The target was a bacterial RES domain-containing protein.

Target sequence: MQVYRVAARPFADDLSGEGARLYGGRWNPQGLPVLYTAESLPLAILETLVNIPPDFLGSPLFCRVTLSIPDDTRFAIVSPDELPADWQAYPPPVELTEIGKRWLTQKETVGLKVPSTVAGGEGWNLLFNPRHPEFDQIKLETAAPFVFDARLLRRQQESVI

Starting minibinder sequence: MSREELRRKARRLLMMIAGGPGSLAIPPPEDDEEMKKFSPELSKKIEKEVEELAEELEEKEKQ

Predicted structure:
């Protein structure tokens, strides 16, 4: 099966999860690496778009990245029903990082399916544990230049003031 | 915007997206010294891209 990222050019082939280890993320505390992916390219685009500064929307910085994983890859699944009411907040509630920490340290599965916040609670992010023995089964298939639609740049510039 | 400010913004963006979508939920540090905590090879890649991106943004502002 295929999973997707939007990444900056210098990180397009970097599957280490070091940025997440250094800064933490929605589902991981600082100190634990995680490779974050989305189940679809449109979802990966939306997740990047909501956070990038407008100065960079028109830049050729970004790559769309396609990874392949075995079809029988094991995932733990986080149901939205298990989450605190404010799980979609920015900044995220700390409870989400405790869920990810437990999964990362237990190492039962290489993957974790978590609900995405950018599509109204629909769609999945697929997280991978770089410290799990099965992580080396994840393969980079393609990395290609990606430019956000120019109409997005116009909206962002008009809303700055 | 000054070239130093463009470089600082580019560095911040590259650090934010190094971990992918999940790390974008957590703002990166403002201090350039934090970037040195990446591996030496990753830091070199970041600095090279910072220069290229700052030049591109500076050229677009002249339009």
């Amino acid at each position: 099966m295929q999973v997707y990222r939007v990444a900056a050019r210098p990180f397009a082939d970097d599957l280490s999860g070091e940025g997440a280890r250094l800064y933490g993320g929605r589902w991981n505390p600082q100190g634990l690496p995680v490779l974050y992916t989305a189940e679809s390219l449109p979802l990966a685009i939306l997740e990047t778009l909501v956070n990038i500064p407008p100065d960079f929307l028109g830049s050729p910085l970004f790559c769309r990245v396609t990874l392949s994983i075995p079809d029988d890859t094991r995932f733990a699944i986080v149901s939205p029903d298990e989450l605190p009411a404010d799980w979609q907040a920015y900044p995220p509630p700390v409870e989400l990082t405790e869920i990810g920490k437990r999964w990362l340290t237990q190492k039962e599965t290489v993957g974790l399916k978590v609900p995405s916040t950018v599509a109204g609670g629909e769609g999945w992010n697929l997280l991978f544990n770089p410290r799990h023995p099965e992580f080396d089964q994840i393969k980079l298939e393609t990395a290609a230049p990606f430019v956000f639609d120019a109409r997005l740049l116009r909206r962002q510039q008009e809303s700055v003031i | 915007m000054s070239r130093e400010e463009l470089r600082r913004k580019a560095r911040r963006l590259l650090m934010m997206i190094a971990g992918g979508p999940g790390s974008l939920a957590i703002p990166p540090p403002e201090d350039d010294e934090e970037m040195k905590k990446f591996s030496p090879e990753l830091s070199k890649k970041i600095e090279k891209e910072v220069e290229e991106l700052a030049e591109e943004l500076e050229e677009k502002e002249k339009q």

All structures and effects on binding described here were predicted by computer, and none was measured.

## Variant 1: P21N

P21N changed a binder loop proline that rested against the target's Glu47. Predicted binding was about the same, so the starting design remained the current lead. Asn21 lay against target Tyr36 instead, and binder Pro27 reached target Tyr90, while other loop contacts disappeared, including the backbone hydrogen bond from binder Gly22 to target Arg26. These changes may have offset one another.

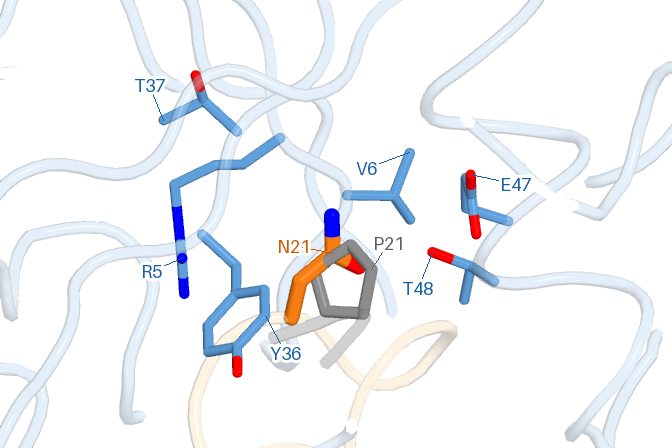
P21N, with the old side chain in gray, the new one in orange and target residues, including Tyr36 and Glu47, in blue. In every panel, a dashed line is a polar contact in that particular model; only those that persist from model to model count as bonds in the text.

## Variant 2: M15I

In the binder's first helix, M15I replaced a methionine that touched the target's Tyr23. The result was a predicted gain, and this variant became the current lead. Ile15 kept the Tyr23 contact, while the binder's loop formed new backbone hydrogen bonds: Gly22 to target Asn51, Ser23 to target Glu47, and Leu24, in place of Gly22, to target Arg26. Isoleucine is hydrophobic like methionine but less flexible, and it may have helped seat the neighboring loop.

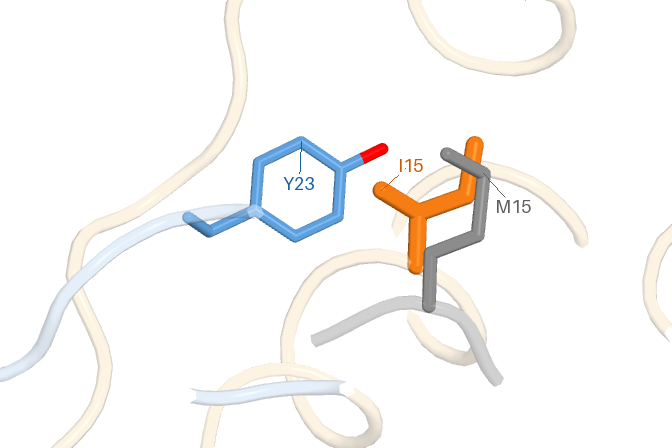
M15I beside the target's Tyr23.

## Variant 3: E49Q

Glu49, in the binder's second helix, formed a salt bridge with target Arg9 and also touched Pro10 and Leu61. E49Q, which kept the shape but removed the charge, was predicted to bind worse and was dropped. The variant could not be placed reliably on the target, so its contacts were unknown. Plausibly, the amide gave up the attraction to Arg9 without offering better packing in return.

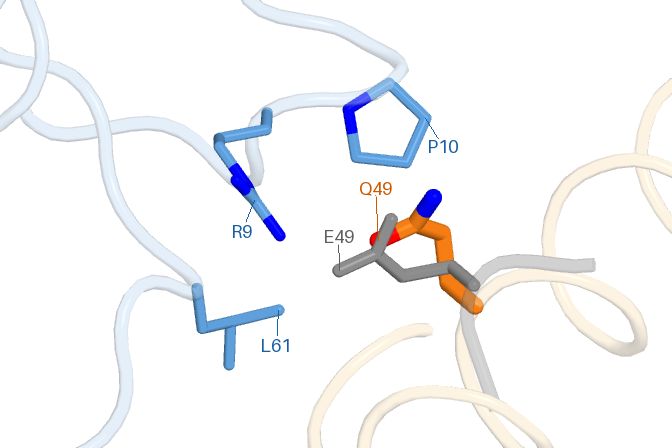
E49Q with target Arg9, Pro10 and Leu61.

## Variant 4: M16K, I46A and E49M

This variant combined M16K in the first helix with I46A and E49M in the second. Met16 had touched target Asn51, Ile46 had lain against target Phe11, and Glu49 had paired with target Arg9. Predicted binding hardly moved, and the current lead stayed.

Lys16 hydrogen-bonded to the backbone of Asn51, Ala46 only grazed the target, and Met49 kept contact with Arg9, Pro10 and Leu61 without the salt bridge. Elsewhere, binder Lys45 gained a salt bridge to target Asp13, while the start of the first helix lost contact with target Asp55 and Phe56. A charge at position 49 was therefore dispensable in this setting. Methionine's hydrophobic packing or the new polar contacts may have compensated, but their effects could not be separated.

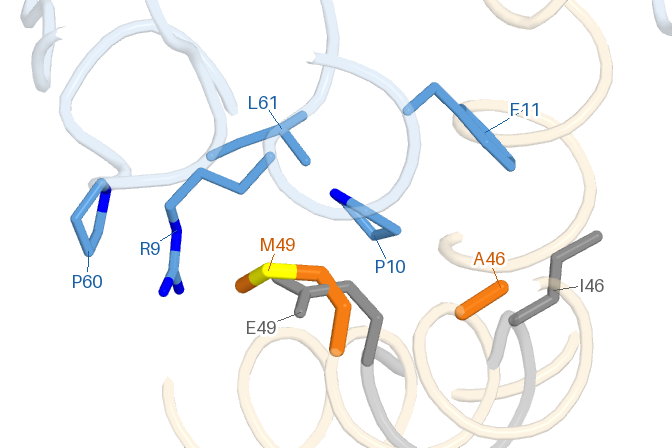
E49M and I46A near target Arg9, Pro10, Phe11 and Leu61.

## Variant 5: E49N

E49N put a shorter, neutral side chain in place of the binder glutamate that paired with target Arg9. It brought a predicted loss and was not kept. No dependable structure emerged, but the outcome matched E49Q, suggesting that a polar amide supplied neither glutamate's charge nor methionine's hydrophobic surface.

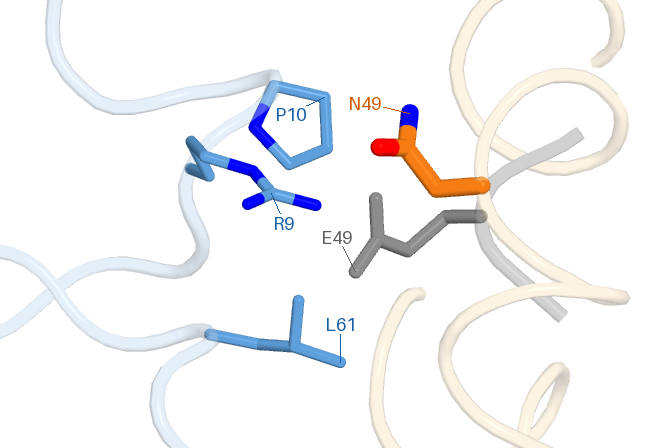
E49N with the target's Arg9, Pro10 and Leu61.

## Variant 6: I26L

Ile26 in the binder's loop sat against target Gly25 and Pro92, and I26L moved the branch point of its side chain. The prediction was essentially unchanged, so Ile26 stayed. Leu26 kept those contacts and added target Gly24, while binder Pro21 lost touch with target Tyr36 amid other small adjustments. This site seemed to accept either hydrophobic shape.

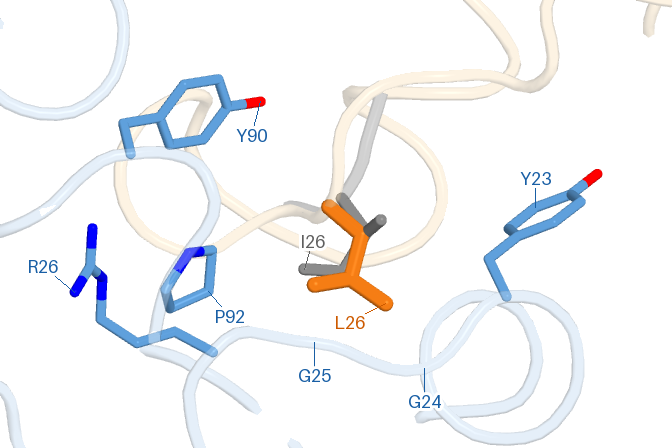
I26L among target residues including Gly24, Gly25 and Pro92.

## Variant 7: K37W

K37W placed tryptophan at a binder loop position where lysine only brushed target Leu22 and Tyr23. The variant was predicted to bind far worse and was discarded. Its placement was uncertain, and the lysine's faint contacts did not explain so large a loss. The bulky ring may have crowded the interface or changed the loop's shape.

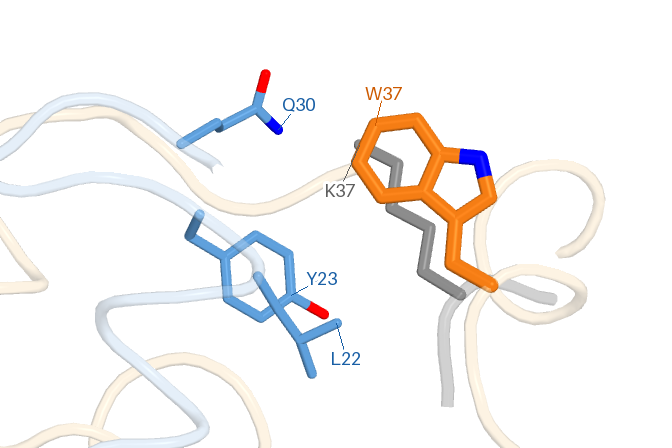
K37W near target Leu22, Tyr23 and Gln30.

## Variant 8: K60E

Near the end of the binder's second helix, Lys60 donated a hydrogen bond to the backbone of target Gly58. Reversing its charge with K60E gave a predicted loss, and the current lead held. There was no trustworthy complex to inspect, but a likely factor was that a glutamate carboxylate cannot donate a hydrogen bond to a backbone carbonyl.

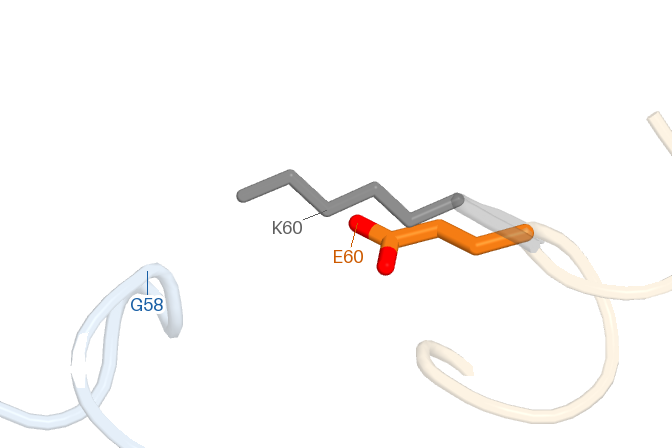
K60E beside the target's Gly58.

## Variant 9: I15Q

I15Q introduced a polar side chain in the first helix, where isoleucine leaned on target Tyr23. This variant was predicted to bind worse, so Ile15 was retained. Its contacts could not be assigned. Since methionine and isoleucine had both met the tyrosine, the site probably favored a hydrophobic partner for the aromatic ring.

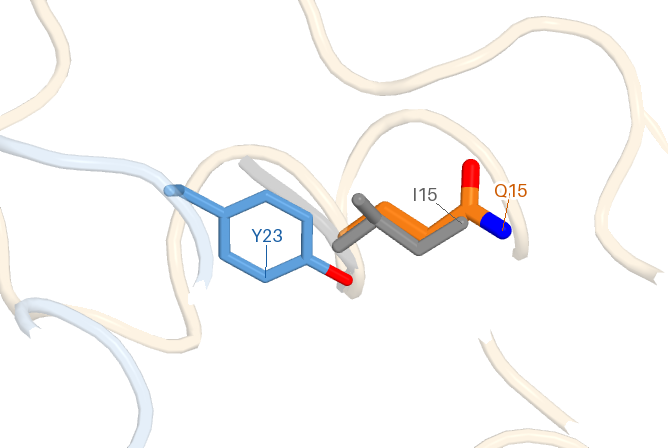
I15Q next to target Tyr23.

## Variant 10: L14F

Leu14, also in the binder's first helix, touched target Leu61, and L14F enlarged it to an aromatic residue. A predicted loss followed, and leucine stayed. The binding arrangement was left unresolved. Both residues are hydrophobic, so the difficulty may have been fitting a wider, rigid ring into the space.

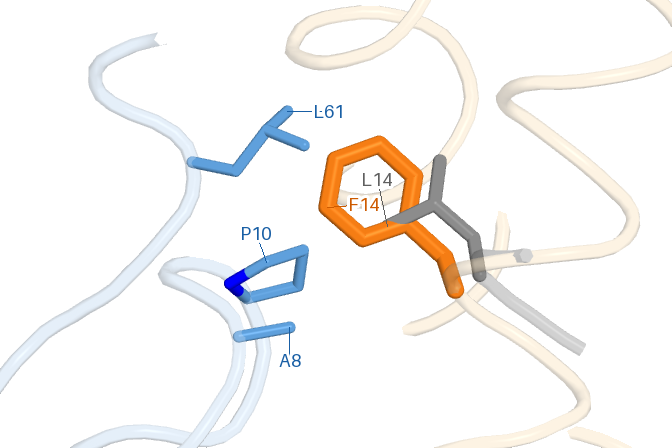
L14F with target Ala8, Pro10 and Leu61.

## Variant 11: L13N, A18K and L42I

L13N and A18K in the first helix came together with L42I in the second. Leu13 had contacted target Phe56 and Leu61, while Ala18 and Leu42 both met target Phe11. The combination produced a large predicted loss and was set aside.

No reliable complex was obtained. Asn13 may have weakened a hydrophobic patch, Lys18 may have forced bulk and charge against Phe11, and Ile42 may have packed differently. The loss could not be pinned on any one mutation.

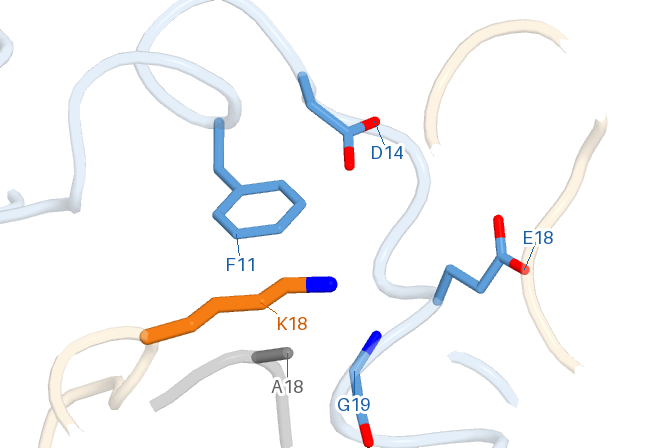
A18K near target Phe11, Asp14, Glu18 and Gly19.

## Variant 12: P27G

P27G removed a binder loop proline that lay against target Tyr90. The variant was predicted to bind worse than the current lead and was not carried forward. Its position on the target was uncertain. Glycine lacks proline's ring and allows much more backbone motion, so it may have cost both a packing surface and some loop rigidity.

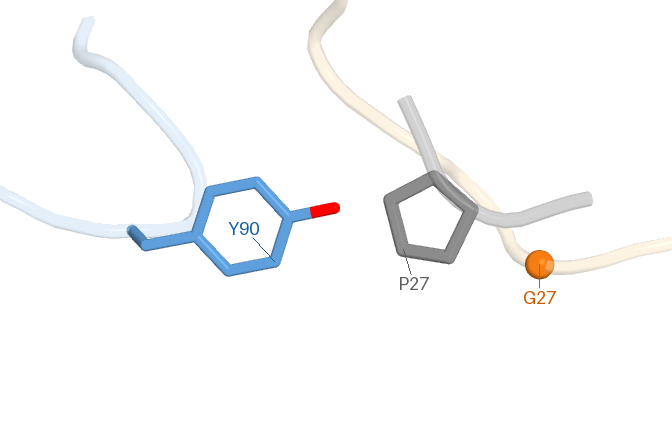
P27G beside target Tyr90, with the variant laid onto the earlier design's pose.

## Variant 13: K60I

K60I substituted a hydrophobic residue for the binder lysine that hydrogen-bonded to the backbone of target Gly58. The outcome was a predicted loss, leaving Lys60 in place. Although the new contacts could not be read, neither isoleucine nor glutamate offers a positive charge or a side-chain hydrogen-bond donor, which could explain why both fared worse.

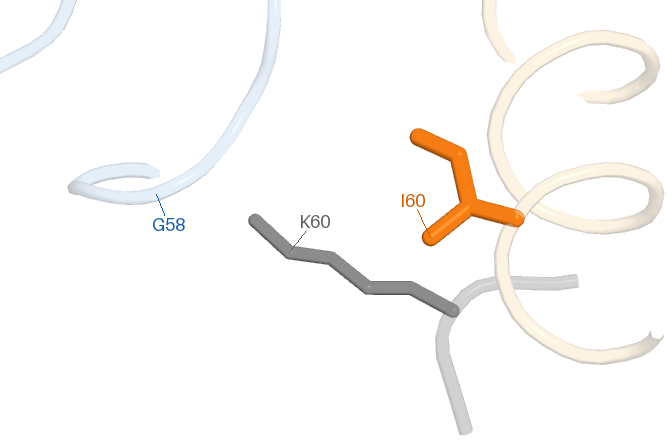
K60I with target Gly58.

## Variant 14: L13F, M16K and A25V

This variant joined L13F and M16K in the first helix with A25V in the loop. Leu13 had touched target Phe56 and Leu61, Met16 had met target Asn51, and the backbone of Ala25 had hydrogen-bonded to target Tyr90. Together the mutations gave a predicted gain, and all three entered the current lead.

The binder shifted on the target. Phe13 kept leucine's partners and also reached target Ile52, Pro53 and Phe62, Val25 lay against target Tyr23, and Lys16 had no consistent partner. As in variant 4, binder Lys45 paired with target Asp13 while the start of the first helix lost contacts. Fuller coverage of the hydrophobic patch by Phe13 was a plausible reason for the gain, but no variant tested L13F alone.

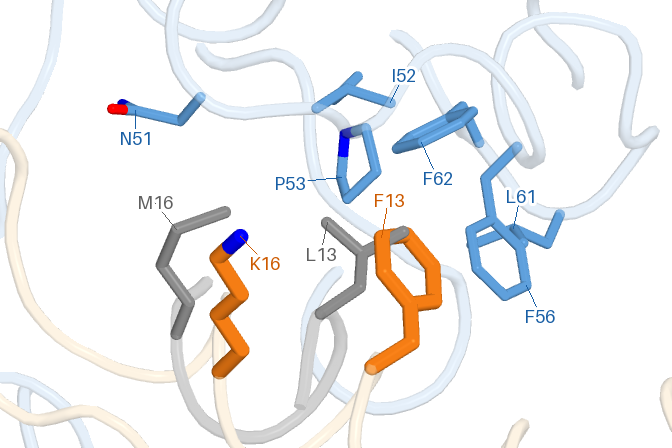
L13F and M16K with target Asn51, Ile52, Pro53, Phe56, Leu61 and Phe62.

## Variant 15: E34F

Binder Glu34, a loop residue, touched target Tyr23 and hydrogen-bonded to it. With E34F, the design was predicted to bind worse, and glutamate was kept. Phe34 still met the tyrosine but made no hydrogen bond, suggesting that aromatic contact did not make up for the polar interaction.

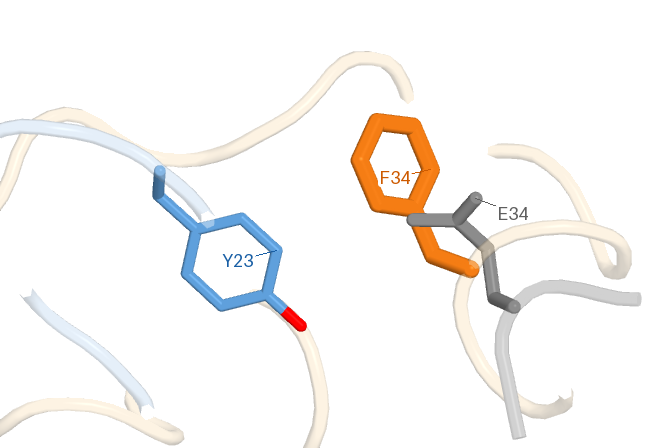
E34F beside target Tyr23.

## Variant 16: L24D

L24D put a short, acidic side chain in the binder's loop, where leucine rested on target Tyr90. The predicted gain was large, and the variant became the current lead.

Asp24 preserved the Tyr90 contact while forming a salt bridge with target Arg26 and a hydrogen bond with target Asn51. Binder Ile17, Ala18 and Pro21 also gained contacts with target Asn51, Gly19 and Arg5, respectively, although some others were lost, including the hydrogen bond from binder Glu34 to target Tyr23. The carboxylate probably helped by engaging polar groups that leucine's side chain could not satisfy.

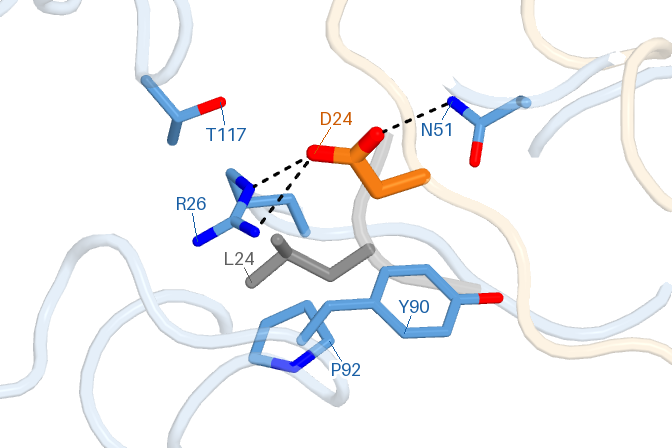
L24D with target Arg26, Asn51 and Tyr90, with the old binder laid onto the new pose.

## Variant 17: K37R

Binder Lys37 now made only glancing contact with target Arg21 and Leu22, and K37R preserved its positive charge. There was no appreciable predicted change, so the current lead stood. Arg37 merely skimmed Leu22. Set beside K37W, this suggested that the loop position tolerated a flexible, charged residue much better than a bulky aromatic one.

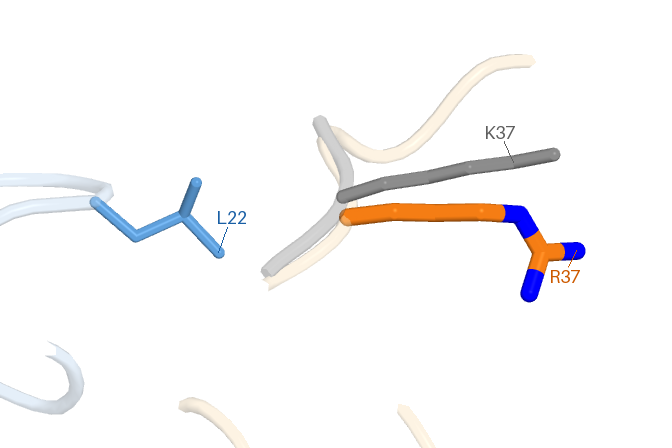
K37R near the target's Leu22.

## Variant 18: D24K

D24K reversed the charge of the binder aspartate that engaged target Arg26, Asn51 and Tyr90. It led to a predicted loss, and Asp24 was retained. Lys24 found no stable partner, and the contacts recently gained by binder Ile17, Ala18 and Pro21 disappeared, although new backbone hydrogen bonds formed elsewhere in the loop. Loss of the salt bridge, perhaps with repulsion from Arg26, was the likely cause, consistent with aspartate also outperforming neutral leucine.

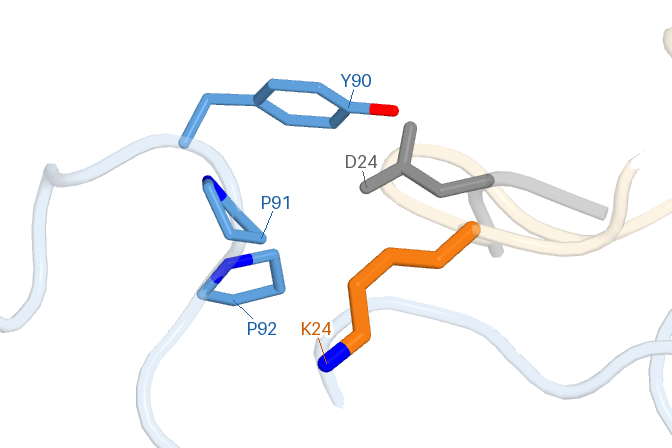
D24K near target Tyr90, Pro91 and Pro92, with the old binder laid onto the new pose.

## The resulting design and what the target favored

The best design was variant 16, which carried L13F, M15I, M16K, L24D and A25V. It was predicted to bind far better than the start, with a confidently modelled interface.

Final sequence: MSREELRRKARRFLIKIAGGPGSDVIPPPEDDEEMKKFSPELSKKIEKEVEELAEELEEKEKQ

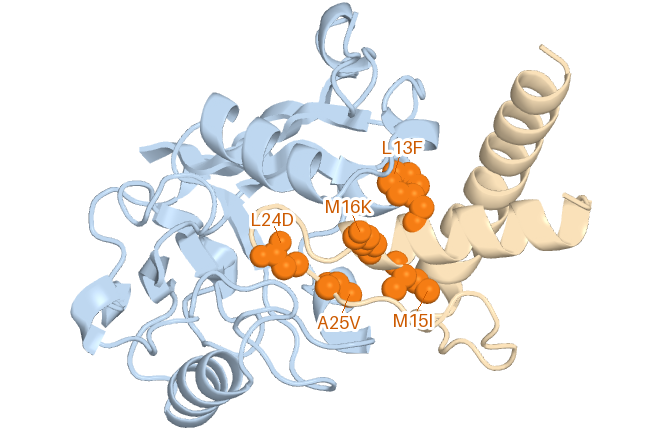
The whole final complex, with the target in pale blue, the binder in pale orange and side chains that differ from the start as orange spheres.

The predictions most clearly favored aspartate at binder position 24, facing target Arg26 and Asn51. The surrounding loop held the target through backbone hydrogen bonds and through packing by Pro21 and Ile26. Asparagine at 21 and leucine at 26 were tolerated in earlier leads, whereas glycine at 27 was disfavored.

Hydrophobic side chains carried much of the remaining modelled interface. Isoleucine was preferred at binder position 15, against target Tyr23. Phenylalanine at 13 covered the patch around target Phe56 and Leu61, though it was favored only as part of a combination. Binder Ala18, Phe38, Leu42 and Ile46 gathered around target Phe11.

Along the second helix, the predictions favored glutamate over either amide at 49, opposite target Arg9. They also favored lysine at 60, which hydrogen-bonded to the target backbone, at Asp55 in the final complex. They argued against aromatic replacements at binder positions 14, 34 and especially 37, glutamine at 15, lysine at 24, and the combination of L13N, A18K and L42I.